# Tuning a nanobody against a MoaD/ThiS family protein

The target is a MoaD/ThiS family protein from Candidatus Abyssubacteria, and the binder is a nanobody. Every structure and outcome here is a computational prediction, with no assay behind it.

Target: MEFPLYGQSAGSPVKDSNDMPNVKVRYLGAFADSVPSKEETCSFTARSLGALLDQLLERNGERFRSLMINPETGNLRSGTTLLVNGQRRDLDHELSDGDEITLLTPVAGGNTS

Starting nanobody: QVQLQESGGGTVQPGGSLKLSCSAAPERSGSFSHMGWFRQAPGQEREFVAGIHRVFGKTYYADSVKGRFTISRDNAMNAVYLQMNSVKAEDTAVYYCAAKRMTFDDNPPPPPVYWGQGTQVTVSS

This is the structural model for those sequences.
């Protein structure tokens, strides 16, 4: 059995005034059906794309988590695409204020109930 | 550099209990698929103790600790814990927190594993 870990920095007493960087997140395909809104604005404390995803995985529901994460490997499922301003990026990619993040899944062609 | 900070080590009597903690540095939050604990006694190779899937919470234990140790996580605190109960002399070791980097199933280089510096646990009367 192979194991690593997850971690997310917990909230800090950062002043909430506004200079926190924000990104816009768009959920496409099956992701859109697993979240309350297909678009949202997210503030972030650590600037990596991976850290942003951890925030989204934590606050969205189990369906979103299961669509994105392979429970066997712990990795992003095959075909999952993360776009930053329309370009595919790796989890180490550093985000900037105002970036637009798009989450796409290789949805099994409308085979839903 | 990834920083995993262990704490909670010390001396405990046989049959006693001890709780280890590990937290990841903020700049690495959200980058891991699993967290866990390994241990190394003098003259022995590092061995797996327990692990947990960050997203789904599935836990894994070495046979030698099953039923005595419990791993848990607190994703908000970027942390993992090892509750050690009914400890035995053979549990004496340096305990290392370990973290496996999340990646994509499509293009897996072997994901890097990050290690803490270790915390000593000594089971002694």
């Amino acid at each position: 059995m192979e194991f690593p870990l997850y971690g997310q920095s917990a909230g800090s007493p950062v002043k909430d005034s506004n200079d926190m960087p924000n990104v816009k997140v768009r959920y496409l395909g099956a992701f859109a059906d697993s979240v309350p809104s297909k678009e949202e604005t997210c503030s972030f404390t650590a600037r990596s794309l991976g850290a942003l995803l951890d925030q989204l995985l934590e606050r969205n529901g189990e369906r979103f988590r299961s669509l994105m994460i392979n429970p066997e490997t712990g990795n992003l499922r095959s075909g999952t695409t993360l776009l930053v301003n329309g370009q595919r990026r790796d989890l180490d990619h550093e985000l900037s204020d105002g970036d637009e993040i798009t989450l796409l899944t290789p949805v099994a062609g409308g085979n839903t109930s | 550099q990834v920083q995993l900070q262990e704490s909670g080590g010390g001396t405990v009597q046989p049959g006693g209990s001890l709780k280890l903690s590990c937290s990841a540095a903020p700049e690495r939050s959200g980058s891991f698929s699993h967290m866990g604990w390994f241990r190394q006694a003098p003259g022995q190779e590092r061995e797996f103790v327990a692990g947990i899937h960050r997203v789904f919470g599935k836990t894994y234990y070495a046979d030698s600790v099953k039923g005595r140790f419990t791993i848990s996580r607190d994703n908000a605190m970027n942390a993992v814990y090892l509750q050690m109960n009914s400890v035995k002399a053979e549990d004496t070791a340096v305990y290392y927190c370990a973290a496996k980097r999340m990646t994509f199933d499509d293009n897996p280089p072997p994901p890097p594993v990050y290690w803490g510096q270790g915390t000593q646990v000594t089971v002694s009367s």

Numbering runs sequentially along each chain, without an antibody scheme. The nanobody's CDR2 sits against the target's helices, Arg54 pairing with target Asp54 while Val55 and Phe56 rest around target Ile69. CDR3 follows a target loop, bonding to its Leu76 backbone, and CDR1 touches target Gly74. Each mutant is compared with the parent, the best design so far.

## Ser31Thr, Val55Arg, Phe56Gly

Provided threonine is in place of Ser31, arginine in place of Val55 and glycine in place of Phe56, the predicted hold loosens. No reliable pose emerges. Val55 and Phe56 both cover target Arg65 and Ile69 in the parent, so losing the ring and bringing like charges together could each hurt.

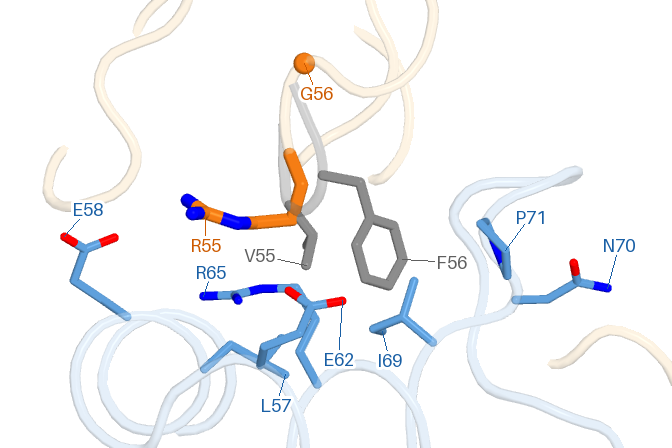
Val55Arg and Phe56Gly near target Arg65 and Ile69, with old side chains gray, new ones orange and target residues blue. The close-ups each come from a single predicted structure, whose polar contacts are dashed; only those that persist from model to model count as bonds in the text.

## Arg54Leu, Phe104Leu

Predicted affinity with leucine in place of both Arg54 and Phe104 turns out far lower. The pose becomes uncertain. Leucine cannot form Arg54's salt bridge, and offers less surface than Phe104 to target Leu76 and Leu82. Either loss might be responsible.

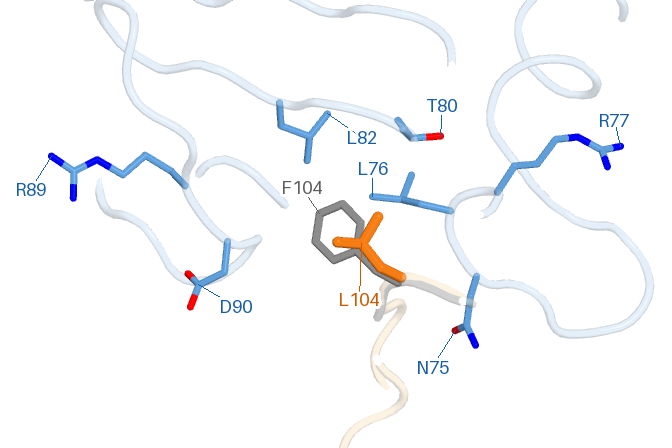
Phe104Leu near target Leu76 and Leu82.

## Gly36Ser, Ala99Gly

Serine in place of Gly36 and glycine in place of Ala99 basically leave modelled binding as it was. The pose moves, but neither position steadily touches the target before or after. The parent stays.

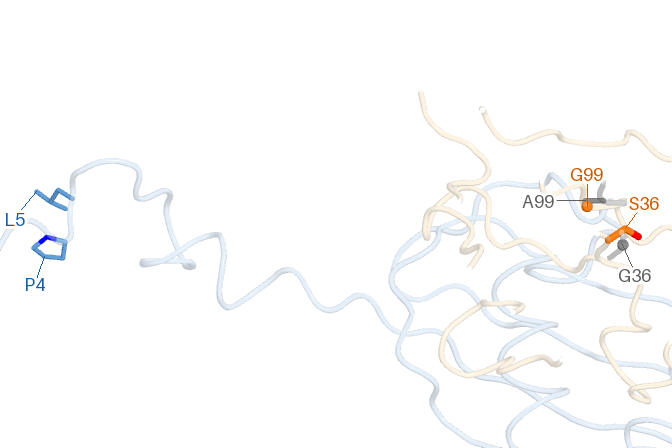
Gly36Ser and Ala99Gly, with target Pro4 and Leu5.

## Ser33Asp, His53Pro

With aspartate in place of Ser33 and proline in place of His53, the hold is expected to weaken. Both original residues lean on target Gly74, and the mutant finds no convincing pose. The added charge may fit poorly, or proline may distort CDR2.

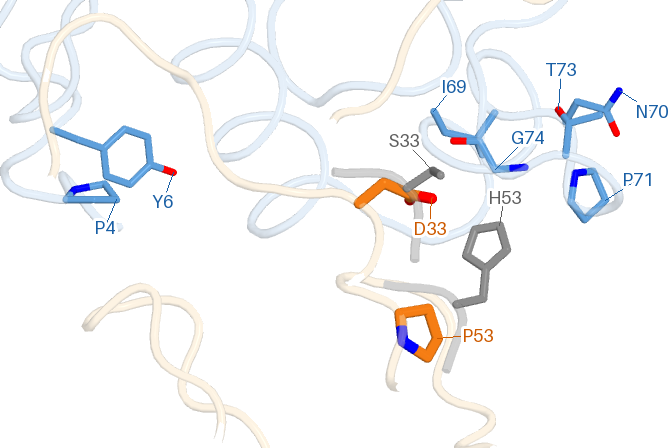
Ser33Asp and His53Pro near target Thr73 and Gly74.

## Arg28Met, His53Thr

Computed affinity with methionine in place of Arg28 and threonine in place of His53 comes out higher. Arg28's faint contact with target Asp92 goes, as does His53's with target Gly74. The binder shifts, and Phe104 reaches target Thr80, though other CDR3 contacts drop away. Reseating may help, but the contacts give no clear explanation. This becomes the parent.

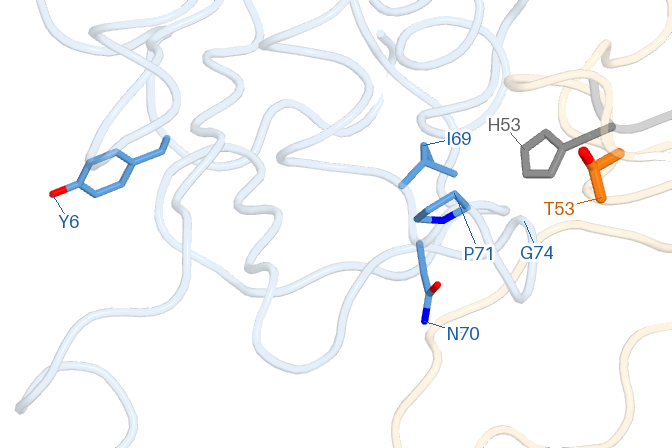
His53Thr near target Pro71 and Gly74.

## Ser29Gln, Ser33Arg

What glutamine in place of Ser29 and arginine in place of Ser33 do is reduce predicted binding. Gln29 only grazes the target. Arg33 trades target Gly74 for a salt bridge to target Asp54, while Met102 rearranges its contacts. Arg54 already serves that aspartate, so perhaps a second arginine adds little.

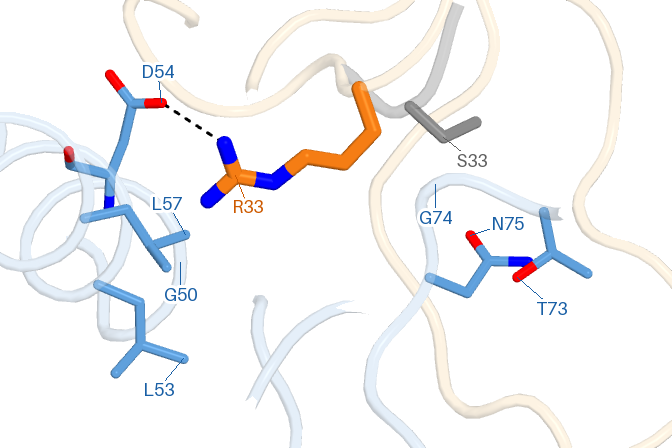
Ser33Arg near target Asp54 and Gly74.

## Ser29Thr, Thr103Arg

Given threonine in place of Ser29 and arginine in place of Thr103, the modelled hold tightens. Where serine hardly touched, Thr29 makes a backbone hydrogen bond with target Ala51 and rests against target Asp54. Arg103 keeps the backbone bonds to target Asn75 and Leu76, and His34 gains a bond to target Thr73. Better CDR1 seating is a plausible cause, though neither swap is isolated. Both carry forward.

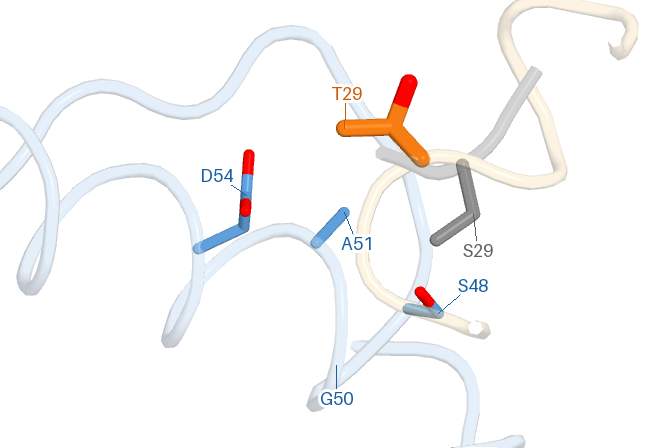
Ser29Thr near target Ala51 and Asp54.

## Arg54Leu, Lys100Ile, Asp105Thr

Expected affinity with leucine in place of Arg54, isoleucine in place of Lys100 and threonine in place of Asp105 is much lower. No dependable pose remains. Lys100 has no steady contact, so suspicion falls on removing Arg54's salt bridge and the carboxylate that bonds to target Asn70 and Thr73.

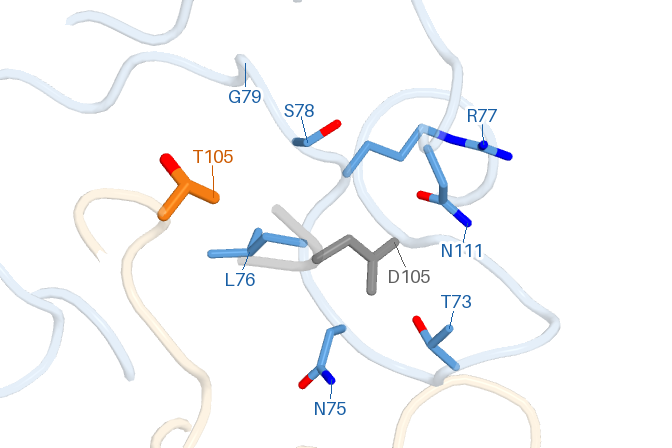
Asp105Thr laid onto the parent's pose, near target Thr73 and Asn75.

## Arg103Leu, Asp105Thr

Leucine in place of Arg103 and threonine in place of Asp105 sharply reduce predicted binding. Both keep their backbone bonds to target Leu76, but Thr105 loses the bonds to target Asn70 and Thr73, and the pose shifts. Backbone pairing alone seems insufficient, and neutral, branched threonine probably substitutes poorly for a carboxylate.

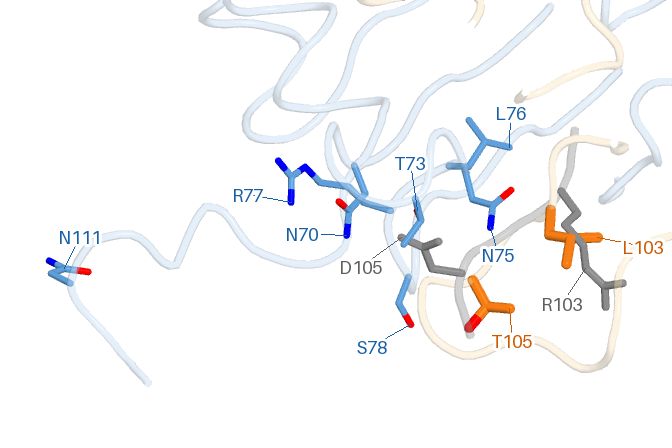
Arg103Leu and Asp105Thr near target Asn70, Thr73 and Leu76.

## Lys100Ile, Arg101Lys, Val113Asp

Provided isoleucine is in place of Lys100, lysine in place of Arg101 and aspartate in place of Val113, the predicted grip firms up. Lys101 preserves the salt bridge to target Asp92, and the other two positions make no steady contact. Met102 leaves target Ile69 for target Leu53 and Asp54, so the benefit may come indirectly through CDR3's shape. This is the new parent.

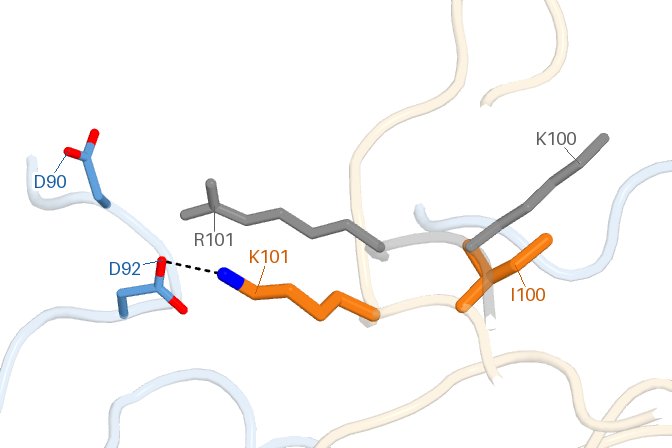
Lys100Ile and Arg101Lys, with target Asp90 and Asp92.

## His34Phe, Asp105Leu

Modelled affinity with phenylalanine in place of His34 and leucine in place of Asp105 turns out far lower. The binder has no trustworthy placement. In the parent, His34 bonds to the target's Thr73 backbone, and Asp105 to target Asn70, Thr73 and Asn75. Hydrocarbon side chains cannot supply those bonds.

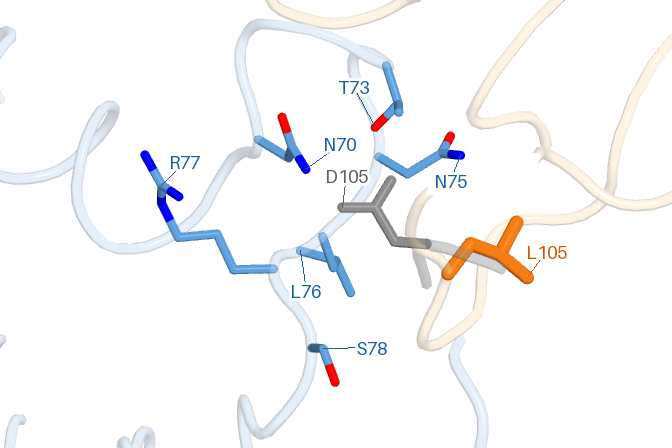
Asp105Leu near target Asn70, Thr73 and Asn75.

## Arg54Gly, Phe56Arg

What glycine in place of Arg54 and arginine in place of Phe56 do is cut computed binding severely. The pose is unresolved. The salt-bridging side chain is gone, and a positive charge replaces the ring lying on target Arg65, Ile69 and Pro71, likely undermining both CDR2 anchors.

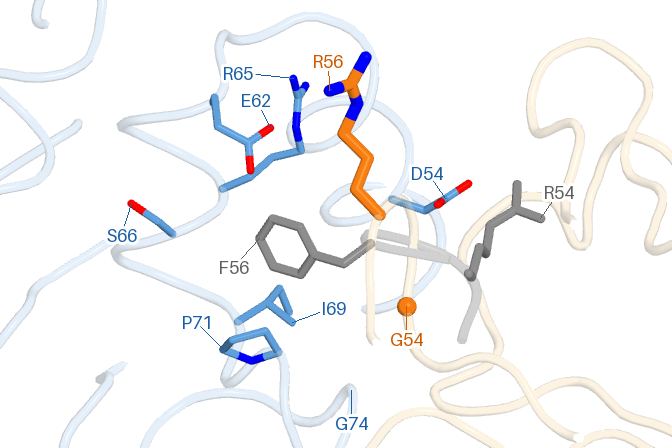
Arg54Gly and Phe56Arg near target Asp54, Arg65 and Ile69.

## Ser33Thr, His34Arg

With threonine in place of Ser33 and arginine in place of His34, the predicted hold slackens. Position 33 remains marginal. Arg34 merely brushes target Thr73, losing histidine's hydrogen bond and its contact with target Gly74. A compact polar ring seems to suit this turn better.

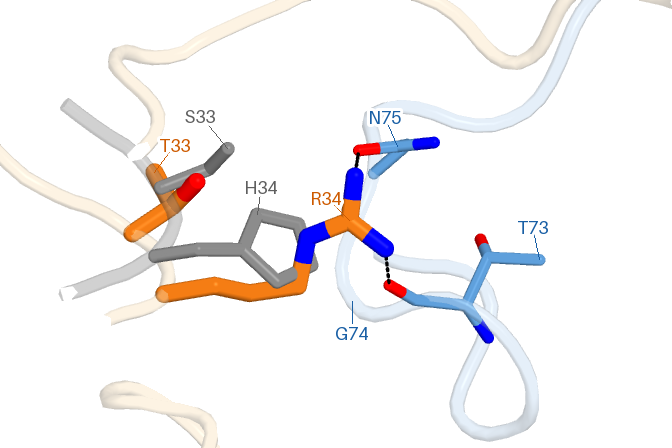
Ser33Thr and His34Arg near target Thr73 and Gly74.

## Arg103Tyr, Asp105Tyr

Predicted affinity with tyrosine in place of both Arg103 and Asp105 falls steeply. No credible pose results. Position 103 binds through its backbone, so the likelier problem is a bulky ring where Asp105 fits among the target loop's polar groups.

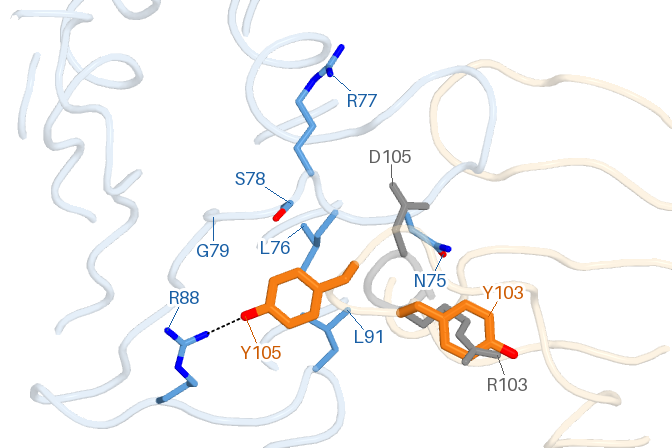
Arg103Tyr and Asp105Tyr near target Asn75 and Leu76.

## Arg103His, Asp105Gly

Histidine in place of Arg103 and glycine in place of Asp105 greatly reduce expected binding. Again the placement is uncertain. Glycine cannot crowd the loop, which suggests that losing aspartate's hydrogen bonds matters beyond any question of bulk.

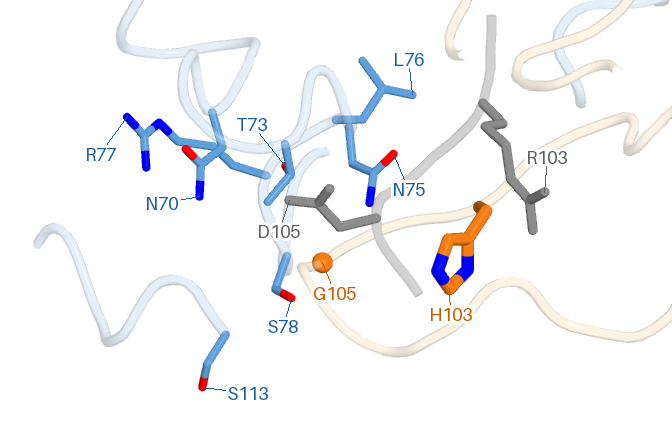
Arg103His and Asp105Gly near target Asn70, Thr73 and Leu76.

## Thr53Ser, Arg54Phe

Given serine in place of Thr53 and phenylalanine in place of Arg54, the modelled hold loosens. Thr53 now rests on target Gly74 in the parent, whereas the smaller serine only skims it. Phe54 gives up the salt bridge and finds no steady contact in return.

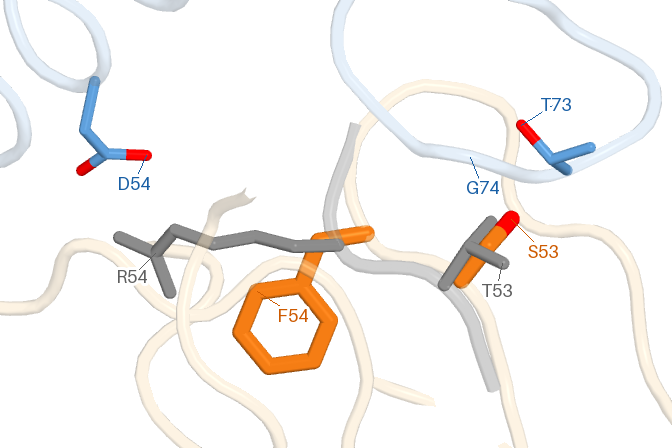
Thr53Ser and Arg54Phe near target Asp54 and Gly74.

## What this target wants

The best design carries Met28, Thr29, Thr53, Ile100, Lys101, Arg103 and Asp113. Its predicted binding is far better than the starting design's, with moderate confidence in the interface.

Final nanobody: QVQLQESGGGTVQPGGSLKLSCSAAPEMTGSFSHMGWFRQAPGQEREFVAGITRVFGKTYYADSVKGRFTISRDNAMNAVYLQMNSVKAEDTAVYYCAAIKMRFDDNPPPPPDYWGQGTQVTVSS

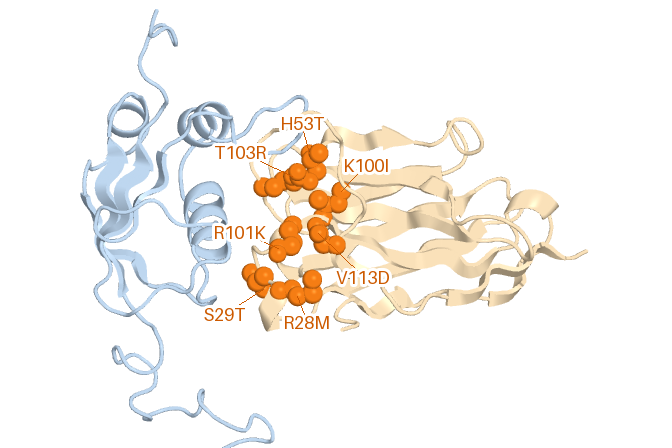
The final complex, target pale blue and binder pale orange, with changed side chains as orange spheres.

The predictions favor aspartate at binder position 105, bonding to target Asn70, Thr73 and Asn75, and arginine at 54, paired with target Asp54. Every mutant replacing either fares worse, although always alongside other swaps.

They also favor keeping hydrophobic side chains: Val55 and Phe56 over target Ile69, and Met102 and Phe104 around target Leu76. Binder position 101 suits a positive charge facing target Asp92, His34 suits the turn at target Thr73, and position 103 contributes mainly backbone pairing.

On this evidence, avoid replacing polar anchors with hydrocarbon, stripping rings from the packing positions, or assuming that an extra salt bridge will help.